# Substitutions in a minibinder against a Leucothrix TetR family regulator

A phenylalanine contacted by both binder helices marked the site on the target, a TetR family transcriptional regulator from Leucothrix. Every structure and binding effect described here was predicted by computation, not measured.

Target sequence, possibly a single domain: MFSEYGYGGASMQLIADIAELPKSNIMYYFKSKKNLYQLILENMLNAWLKAADEFESSDDPKQAISAYVRAKMQFARDRPYGSTVWAKEIMSGAPLLEPSLSESFNQWTFERVAVLEKWKRDGKITISDPNAFLYLIWASTQHYADFKSQLMILNNNKEFTDAEFEAKTQALNQMILSSAGLTSTPP

Starting binder: HKELRREIKELERLRKEYDKMYEAFLKVLLELFDKAEELEEEMEENGGSDDDEDELEELEEEIEEIAEMGMAELIEMLAAIARKQKKIEKMMQ

Predicted starting complex, target first:
Amino acid sequence: MFSEYGYGGASMQLIADIAELPKSNIMYYFKSKKNLYQLILENMLNAWLKAADEFESSDDPKQAISAYVRAKMQFARDRPYGSTVWAKEIMSGAPLLEPSLSESFNQWTFERVAVLEKWKRDGKITISDPNAFLYLIWASTQHYADFKSQLMILNNNKEFTDAEFEAKTQALNQMILSSAGLTSTPP
Amino acid sequence: HKELRREIKELERLRKEYDKMYEAFLKVLLELFDKAEELEEEMEENGGSDDDEDELEELEEEIEEIAEMGMAELIEMLAAIARKQKKIEKMMQ
């Protein structure tokens, strides 16, 4: 429920906050490349971090992991530009990533790893390395944004239709669930 | 019940349209900033012509226009989303 209405909400909150400012203050945000670039990075990370809210509230790893994978794939579909800006910054060694943002990312990651460790201890999933499992999810979902041109080349120079993208989402979700020892339900 | 599902689908459509506009807005602005920055660097290295100065001024004006128009569009779309969200919340009470 929350993920259906909330995972795009970070960009909407930013625009709403800016709209409350006088017009002259609004233009300061968009007259500086530095400010614009920071806004792009912050908004993309915050959107991604919210996508895993099910990890905190769910007793069902299969449902929580599936919801996370689907939300990440939806972001790759809907926010490919923000994803590629983030990826390029990271590949450059993250010289412009603010310390407060990296601290939030570290804390979020630690908390999700703790949830995965608990599920592993409870026998609900079978993964060897919770960090590597998260990295698999990130790499495989963000590929659909960060490597979109390559995927288009392999798809007759066309973007995926909604049906094609849903098929890729289902396939990826099944592979990720299987890697965690979870039984897959056919679509 | 049928009307609730229809309204939820419309909210989803509005959110996707917002995401598309948001992404396009940021991309165009960053590309214009990159172009202006490259021109400034060339002018510093090689001496700027009157044509170079005019081009830089035009880029800066375009950035301002896009920022103002894009923000106005996003604000209007956000208002539509907020109204739809409130309607759905009332229907769920």

Each step altered the reference, meaning the best binder so far. All substitutions were in the binder.

## 1. p.Asp19Asn, p.Glu31Asp, p.Asp34Asn

In binder helix 1, Asp19 lay against target Asp78, Asp34 formed a salt bridge with target Lys33, and Glu31 had no steady partner. The variant ranked higher and became the reference. Asn19 still touched Asp78 and hydrogen-bonded to target Tyr7, while Asn34 hydrogen-bonded to Lys33. Relief of repulsion between the aspartates plausibly helped, although no substitution was tested alone.

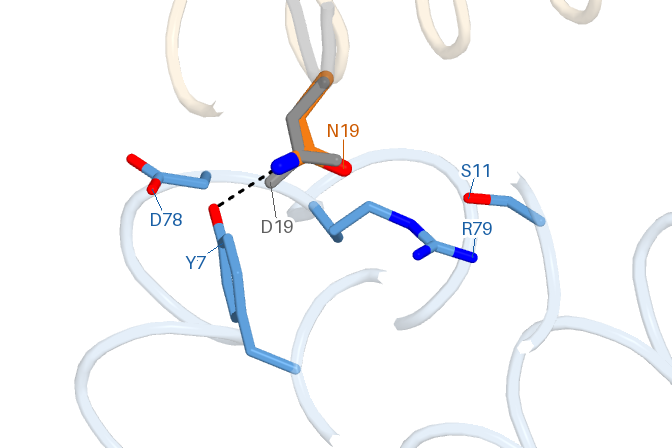
Binder p.Asp19Asn, old side chain gray and new orange, with target Tyr7, Asp78 and Arg79 in blue. Only one of the repeated predictions is pictured each time, with dashes for its possible hydrogen bonds; some don't hold up in repeat predictions, and the text doesn't count them.

## 2. p.Asn19Asp, p.Glu64Met, p.Glu89Lys

Binder Asn19 contacted target Tyr7 and Asp78; in helix 2, Glu64 touched target Met27 and Glu89 made no lasting contact. This combination ranked lower and was dropped. Met64 added contact with target Lys31. Asp19 paired with target Arg79 but lost the Tyr7 bond and restored the like-charge pairing with Asp78, a probable cost.

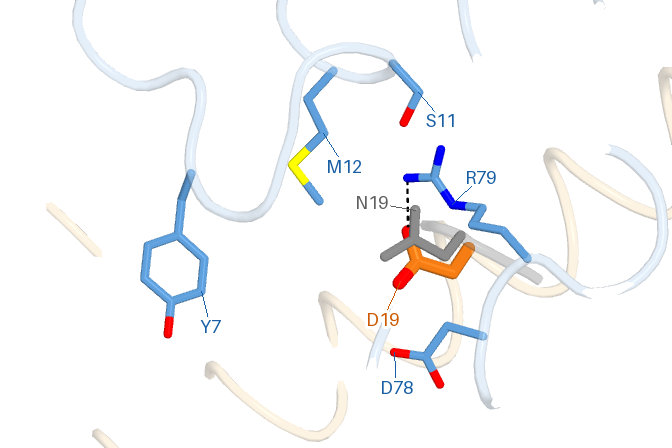
Binder p.Asn19Asp beside target Tyr7, Asp78 and Arg79.

## 3. p.Tyr22Arg, p.Phe25Ala

Binder Tyr22 touched target Ser11 and Arg79 and hydrogen-bonded to Asn43, while binder Phe25 rested on the target's central Phe30. The pair ranked far worse. The binder shifted, Arg22 faced the similarly charged Arg79, and Ala25 fell short of Phe30. Repulsion and lost aromatic packing may both have contributed.

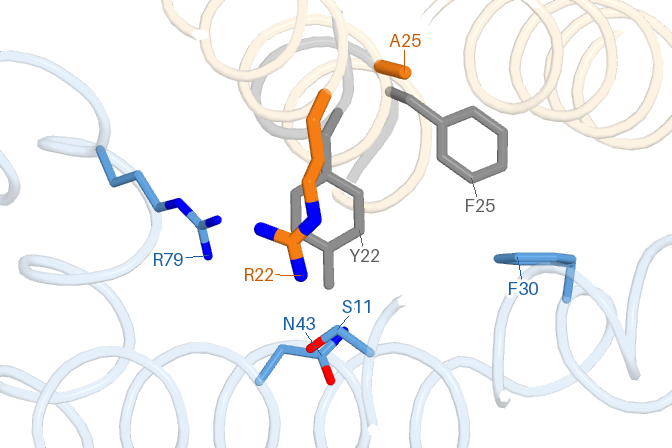
Binder p.Tyr22Arg and p.Phe25Ala with target Phe30, Asn43 and Arg79.

## 4. p.Glu12Arg, p.Lys27Tyr, p.Gln85Ile

Binder Glu12 sat near target Glu4, Lys27 leaned on target Tyr81, and Gln85 lacked a steady partner. The result ranked far lower. It could not be placed reliably on the target, leaving no contacts to explain why.

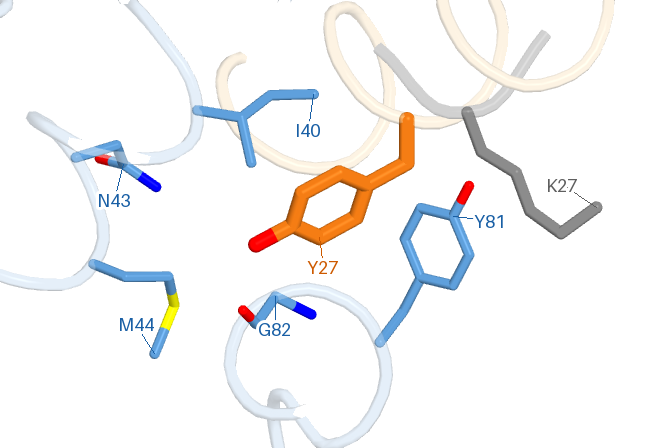
Binder p.Lys27Tyr with target Ile40, Met44 and Tyr81.

## 5. p.Glu23Lys, p.Met71Gln

Binder Glu23 hydrogen-bonded to the backbone of target Tyr81 and Gly82, and Met71 nestled among target Ile15, Ile18, Ile26 and Phe30. With both replaced, the design ranked far worse, and no dependable complex emerged. Lysine cannot accept hydrogen bonds from backbone amides, and glutamine suits greasy surroundings poorly, so either could have been responsible.

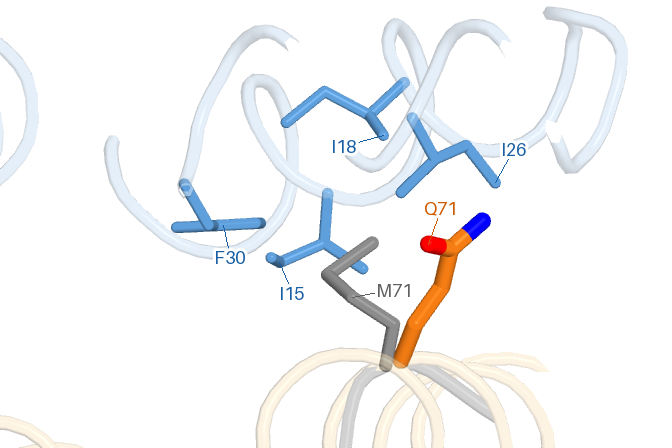
Binder p.Met71Gln, overlaid on the earlier pose, with target Ile15, Ile18, Ile26 and Phe30.

## 6. p.Phe33His, p.Ala82Lys

Binder Phe33 lay along target Phe30 through Lys33 and Leu36, whereas Ala82 had no regular contact. The variant ranked better, and both substitutions were kept. His33 hydrogen-bonded to the Phe30 backbone, Lys82 reached target Phe2, and binder Asn19 gained a bond to target Asp78. A ring able to both pack and hydrogen-bond may have suited this polar edge, though Lys82 could share the credit.

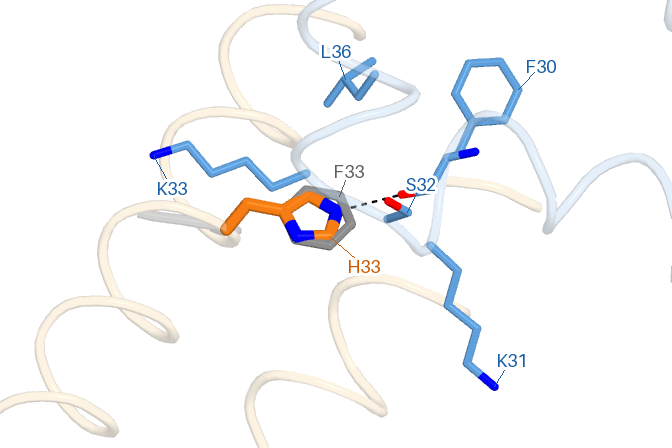
Binder p.Phe33His with target Phe30, Lys31, Ser32 and Lys33.

## 7. p.Lys16Ser, p.Glu23Asp, p.Leu30Met

Binder Lys16 paired with target Asp162, Glu23 held the target backbone at Tyr81 and Gly82, and Leu30 touched target Lys33 and Leu36. Ranking higher, this design became the reference. In a shifted pose, Ser16 hydrogen-bonded to target Asp78, the shorter Asp23 retained the backbone bonds, and Met30 additionally reached target Tyr37 and Tyr81. Together these apparently outweighed the contacts lost by binder Tyr18.

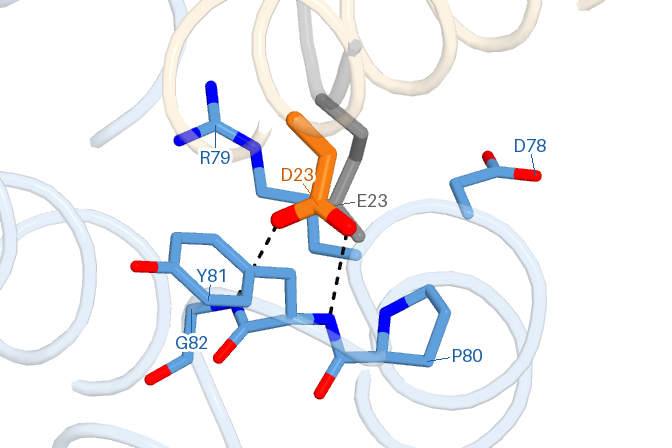
Binder p.Glu23Asp with target Arg79, Tyr81 and Gly82.

## 8. p.Lys20Arg, p.Glu68Leu, p.Met71Val

Binder Lys20 touched target Asp78, Glu68 paired with target Lys23, and Met71 now lay on target Lys23, Ile26 and Met27. The variant ranked about level, so the reference stayed. The binder moved, and Arg20 bridged to Asp78 but approached target Arg77. Leu68 traded a salt bridge for more packing, and Val71 met target Ile26 and Phe30. Gains and losses perhaps cancelled.

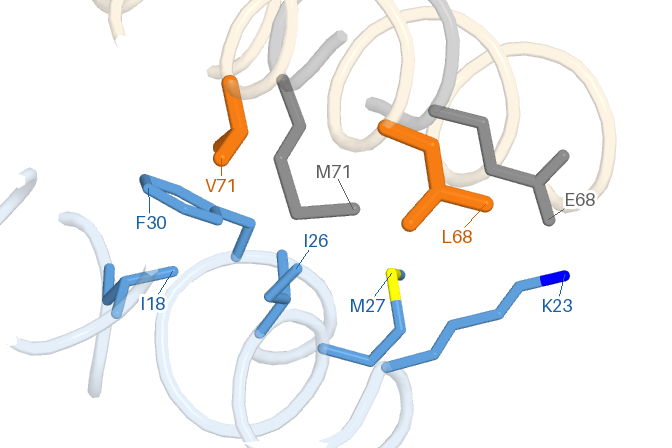
Binder p.Met71Val and p.Glu68Leu with target Lys23, Ile26 and Phe30.

## 9. p.Lys27Arg, p.Ser49Thr, p.Ala67Gly

Binder Lys27 contacted target Tyr81, Ala67 sat on target Met27 and Phe30, and Ser49 occupied the binder loop without a steady partner. The ranking hardly moved. Arg27 preserved its contact, while Gly67 only grazed its neighbors, a loss possibly offset by a hydrogen bond from binder Tyr22 to target Asn43.

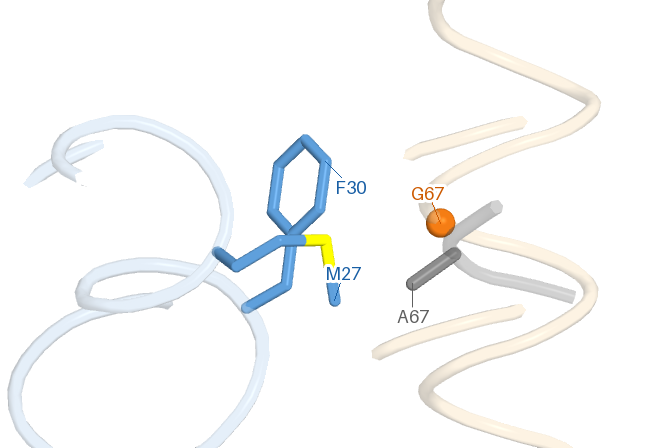
Binder p.Ala67Gly with target Met27 and Phe30.

## 10. p.Lys2Ala, p.Lys27Arg, p.Ile75Ala

Binder Lys2 made no persistent contact, Lys27 met target Tyr81, and Ile75 brushed target Ile18. This design ranked alongside the reference. Arg27 stayed on Tyr81 and Ala75 skimmed target Ala19, suggesting that the trimmed side chains had contributed little.

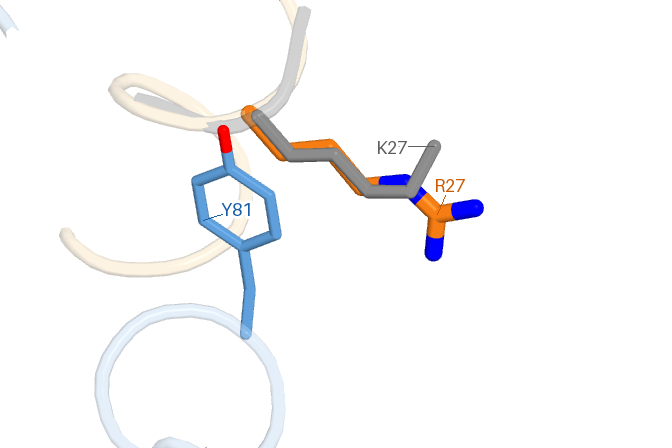
Binder p.Lys27Arg with target Tyr81.

## 11. p.Ile8Trp, p.Ser16Asn, p.Met92Ile

Near the binder's ends, Ile8 and Met92 touched target Tyr5 and Phe2, respectively; Ser16 hydrogen-bonded to target Asp78. The rank was essentially unchanged. Trp8 settled on target Tyr7, which Ile92 grazed, and Asn16 lay against target Gln74 and Asp78. These outlying contacts seemed exchangeable.

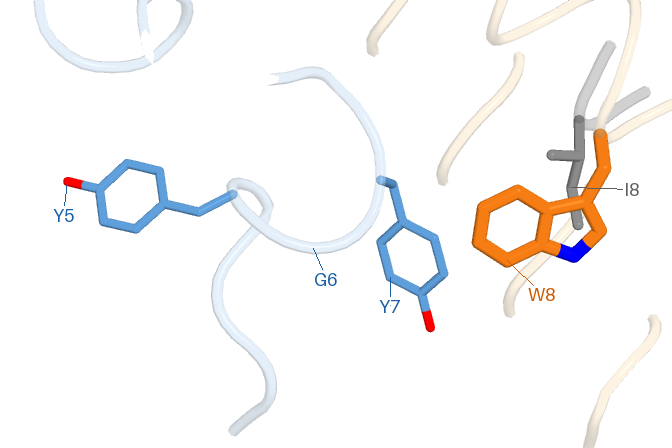
Binder p.Ile8Trp with target Tyr5, Gly6 and Tyr7.

## 12. p.Ile8Lys, p.Phe25Leu, p.Lys27Met

Binder Ile8, Phe25 and Lys27 rested on target Tyr5, Phe30 and Tyr81, respectively. The variant ranked about the same. Lys8 lost its contact, but Leu25 and Met27 kept theirs, implying that aliphatic chains could cover these rings adequately.

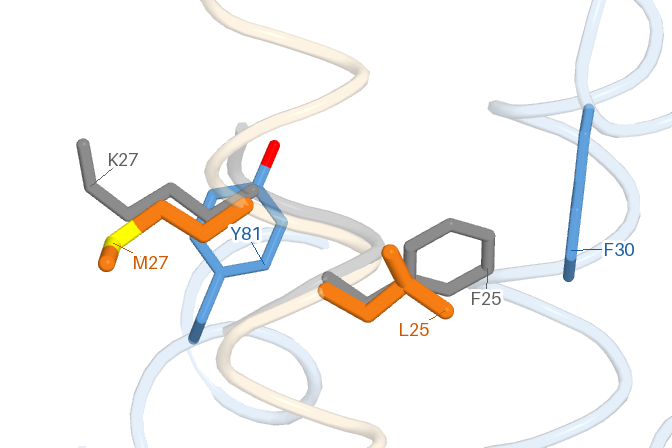
Binder p.Phe25Leu and p.Lys27Met with target Phe30 and Tyr81.

## 13. p.Asp23Val, p.Glu89Lys, p.Met92Ile

Binder Asp23 bonded to the target backbone at Tyr81 and Gly82, Met92 touched target Phe2, and Glu89 had no stable partner. The design ranked far lower and had no trustworthy placement. Valine's inability to make those side-chain hydrogen bonds was the likeliest cause, although Lys89, also present in step 2, could not be excluded.

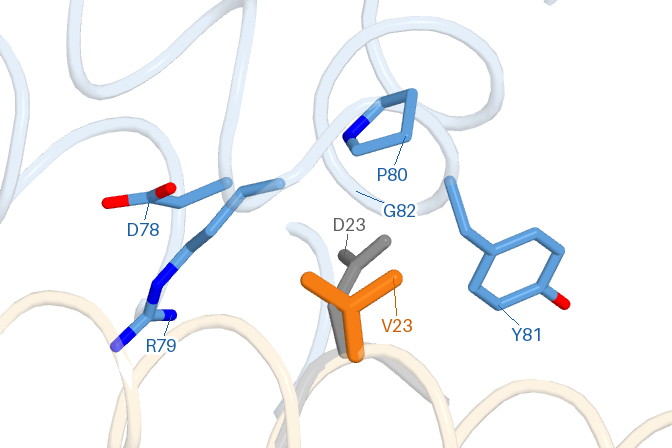
Binder p.Asp23Val, overlaid on the earlier pose, with target Arg79, Tyr81 and Gly82.

## 14. p.Leu29Phe, p.Glu68Gln, p.Ile88Thr

Binder Leu29 adjoined target Phe30, Glu68 paired with target Lys23, and Ile88 brushed target Tyr7. These substitutions ranked worse. Phe29 added target Leu36, but Thr88 lost contact and Gln68 made no salt bridge. Binder Glu64 also lost its bridge to target Lys31, so weaker charge pairing may have outweighed the added packing.

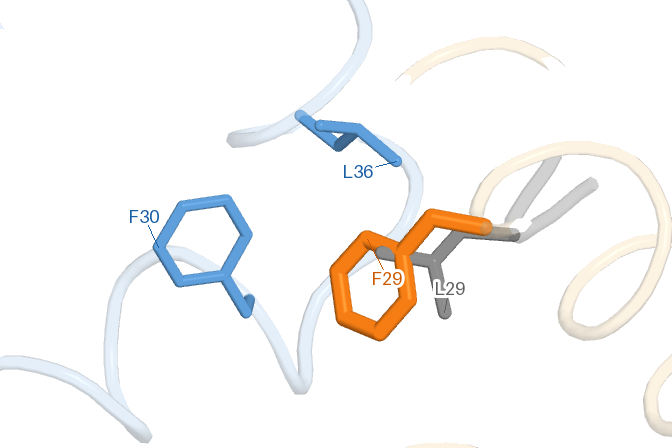
Binder p.Leu29Phe with target Phe30 and Leu36.

## 15. p.Lys27Arg, p.Met71Val

Binder Lys27 lay on target Tyr81, and Met71 on target Lys23, Ile26 and Met27. The pair ranked on a par with the reference. Arg27 kept Tyr81 and Val71 met target Ile26 and Phe30, so a smaller hydrophobic residue apparently sufficed.

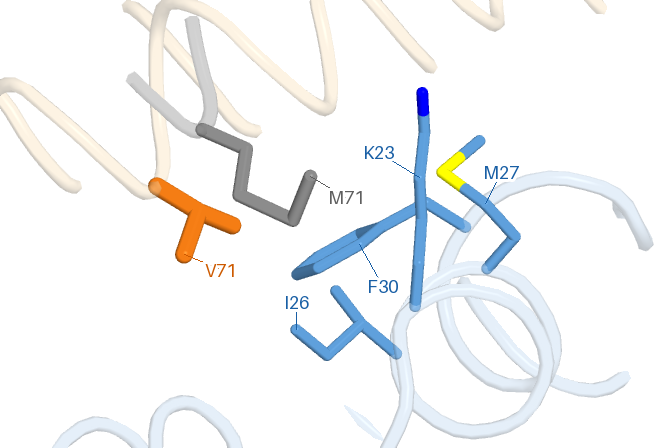
Binder p.Met71Val with target Lys23, Ile26, Met27 and Phe30.

## 16. p.Asn19Tyr, p.Met30Val, p.Glu64Trp

Binder Asn19 hydrogen-bonded to target Arg79, Met30 spanned target Lys33, Leu36, Tyr37 and Tyr81, and binder Glu64 paired with target Lys31. The variant ranked lower. The pose changed, with Tyr19 packing broadly and bonding to target Ser11 and the Gly8 backbone. However, Val30 kept only Leu36 and Tyr81, and Trp64 exchanged the salt bridge for contact with target Met27, losses that perhaps mattered more.

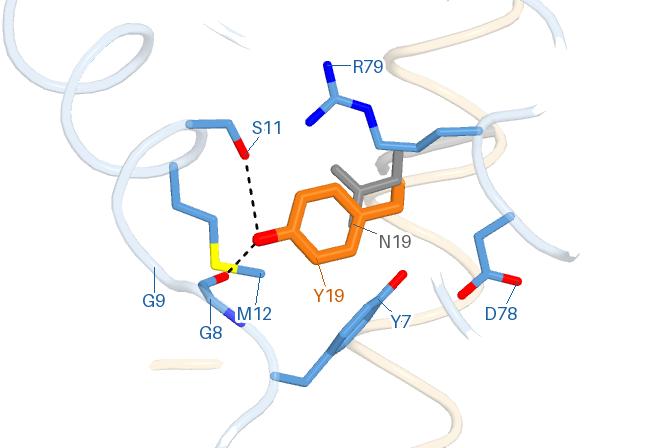
Binder p.Asn19Tyr with target Tyr7, Gly8, Ser11 and Arg79.

## 17. p.Asn19Phe, p.Leu26Glu, p.Leu29Val

Binder Asn19 contacted target Asp78 and Arg79, Leu26 touched target Ile40 and Tyr81, and Leu29 met target Phe30. This design ranked far worse, with no reliable binding geometry predicted. Placing a charge against Ile40 was a plausible cause, but the other substitutions may have contributed.

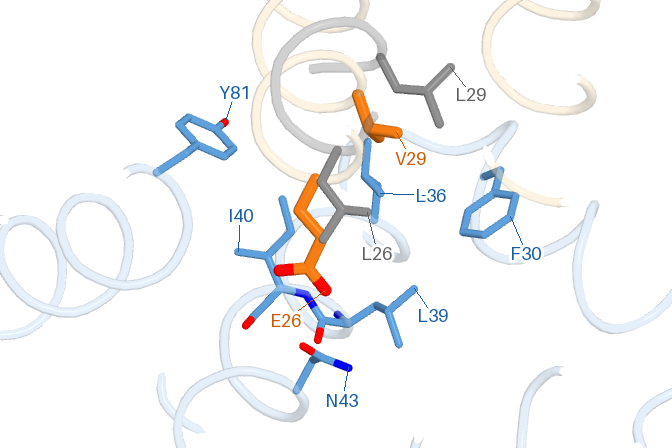
Binder p.Leu26Glu and p.Leu29Val, overlaid on the earlier pose, with target Phe30, Ile40 and Tyr81.

## The resulting design and the target's preferences

The step 7 design was best overall and ranked far higher than the start. It carried p.Lys16Ser, p.Asp19Asn, p.Glu23Asp, p.Leu30Met, p.Glu31Asp, p.Phe33His, p.Asp34Asn and p.Ala82Lys.

Final binder: HKELRREIKELERLRSEYNKMYDAFLKVLMDLHNKAEELEEEMEENGGSDDDEDELEELEEEIEEIAEMGMAELIEMLAAIKRKQKKIEKMMQ

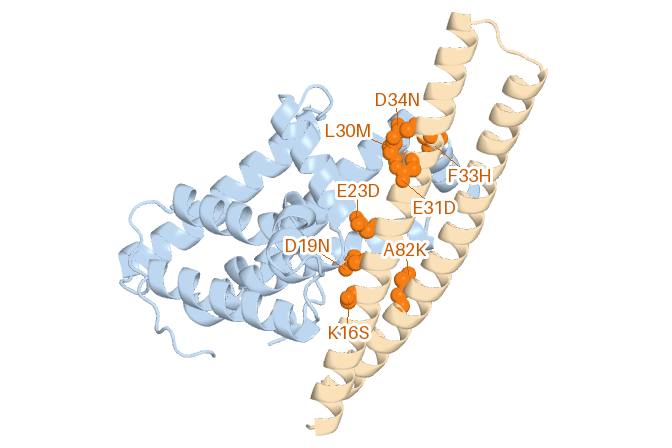
The final complex, target pale blue and binder pale orange, with side chains differing from the start as orange spheres.

Because substitutions came in groups, preferences at single positions remained inferences. The predictions favored a carboxylate at binder position 23 for the target backbone at Tyr81 and Gly82, and small neutral polar residues at 16 and 19 beside target Asp78. They favored tyrosine at 22, leucine at 26, methionine at 30, histidine at 33, and hydrophobic residues at 25, 29 and 71 around target Phe30 and Ile26. Acids at binder positions 37, 64 and 68 complemented target lysines, although leucine was tolerated at 68. Position 27 accepted lysine, arginine or methionine.

The predictions argued against lysine or valine at binder position 23, arginine at 22, alanine at 25, acids at 19 or 26, and glutamine at 71. Bulkier residues that added contacts while salt bridges were lost did not improve the ranking.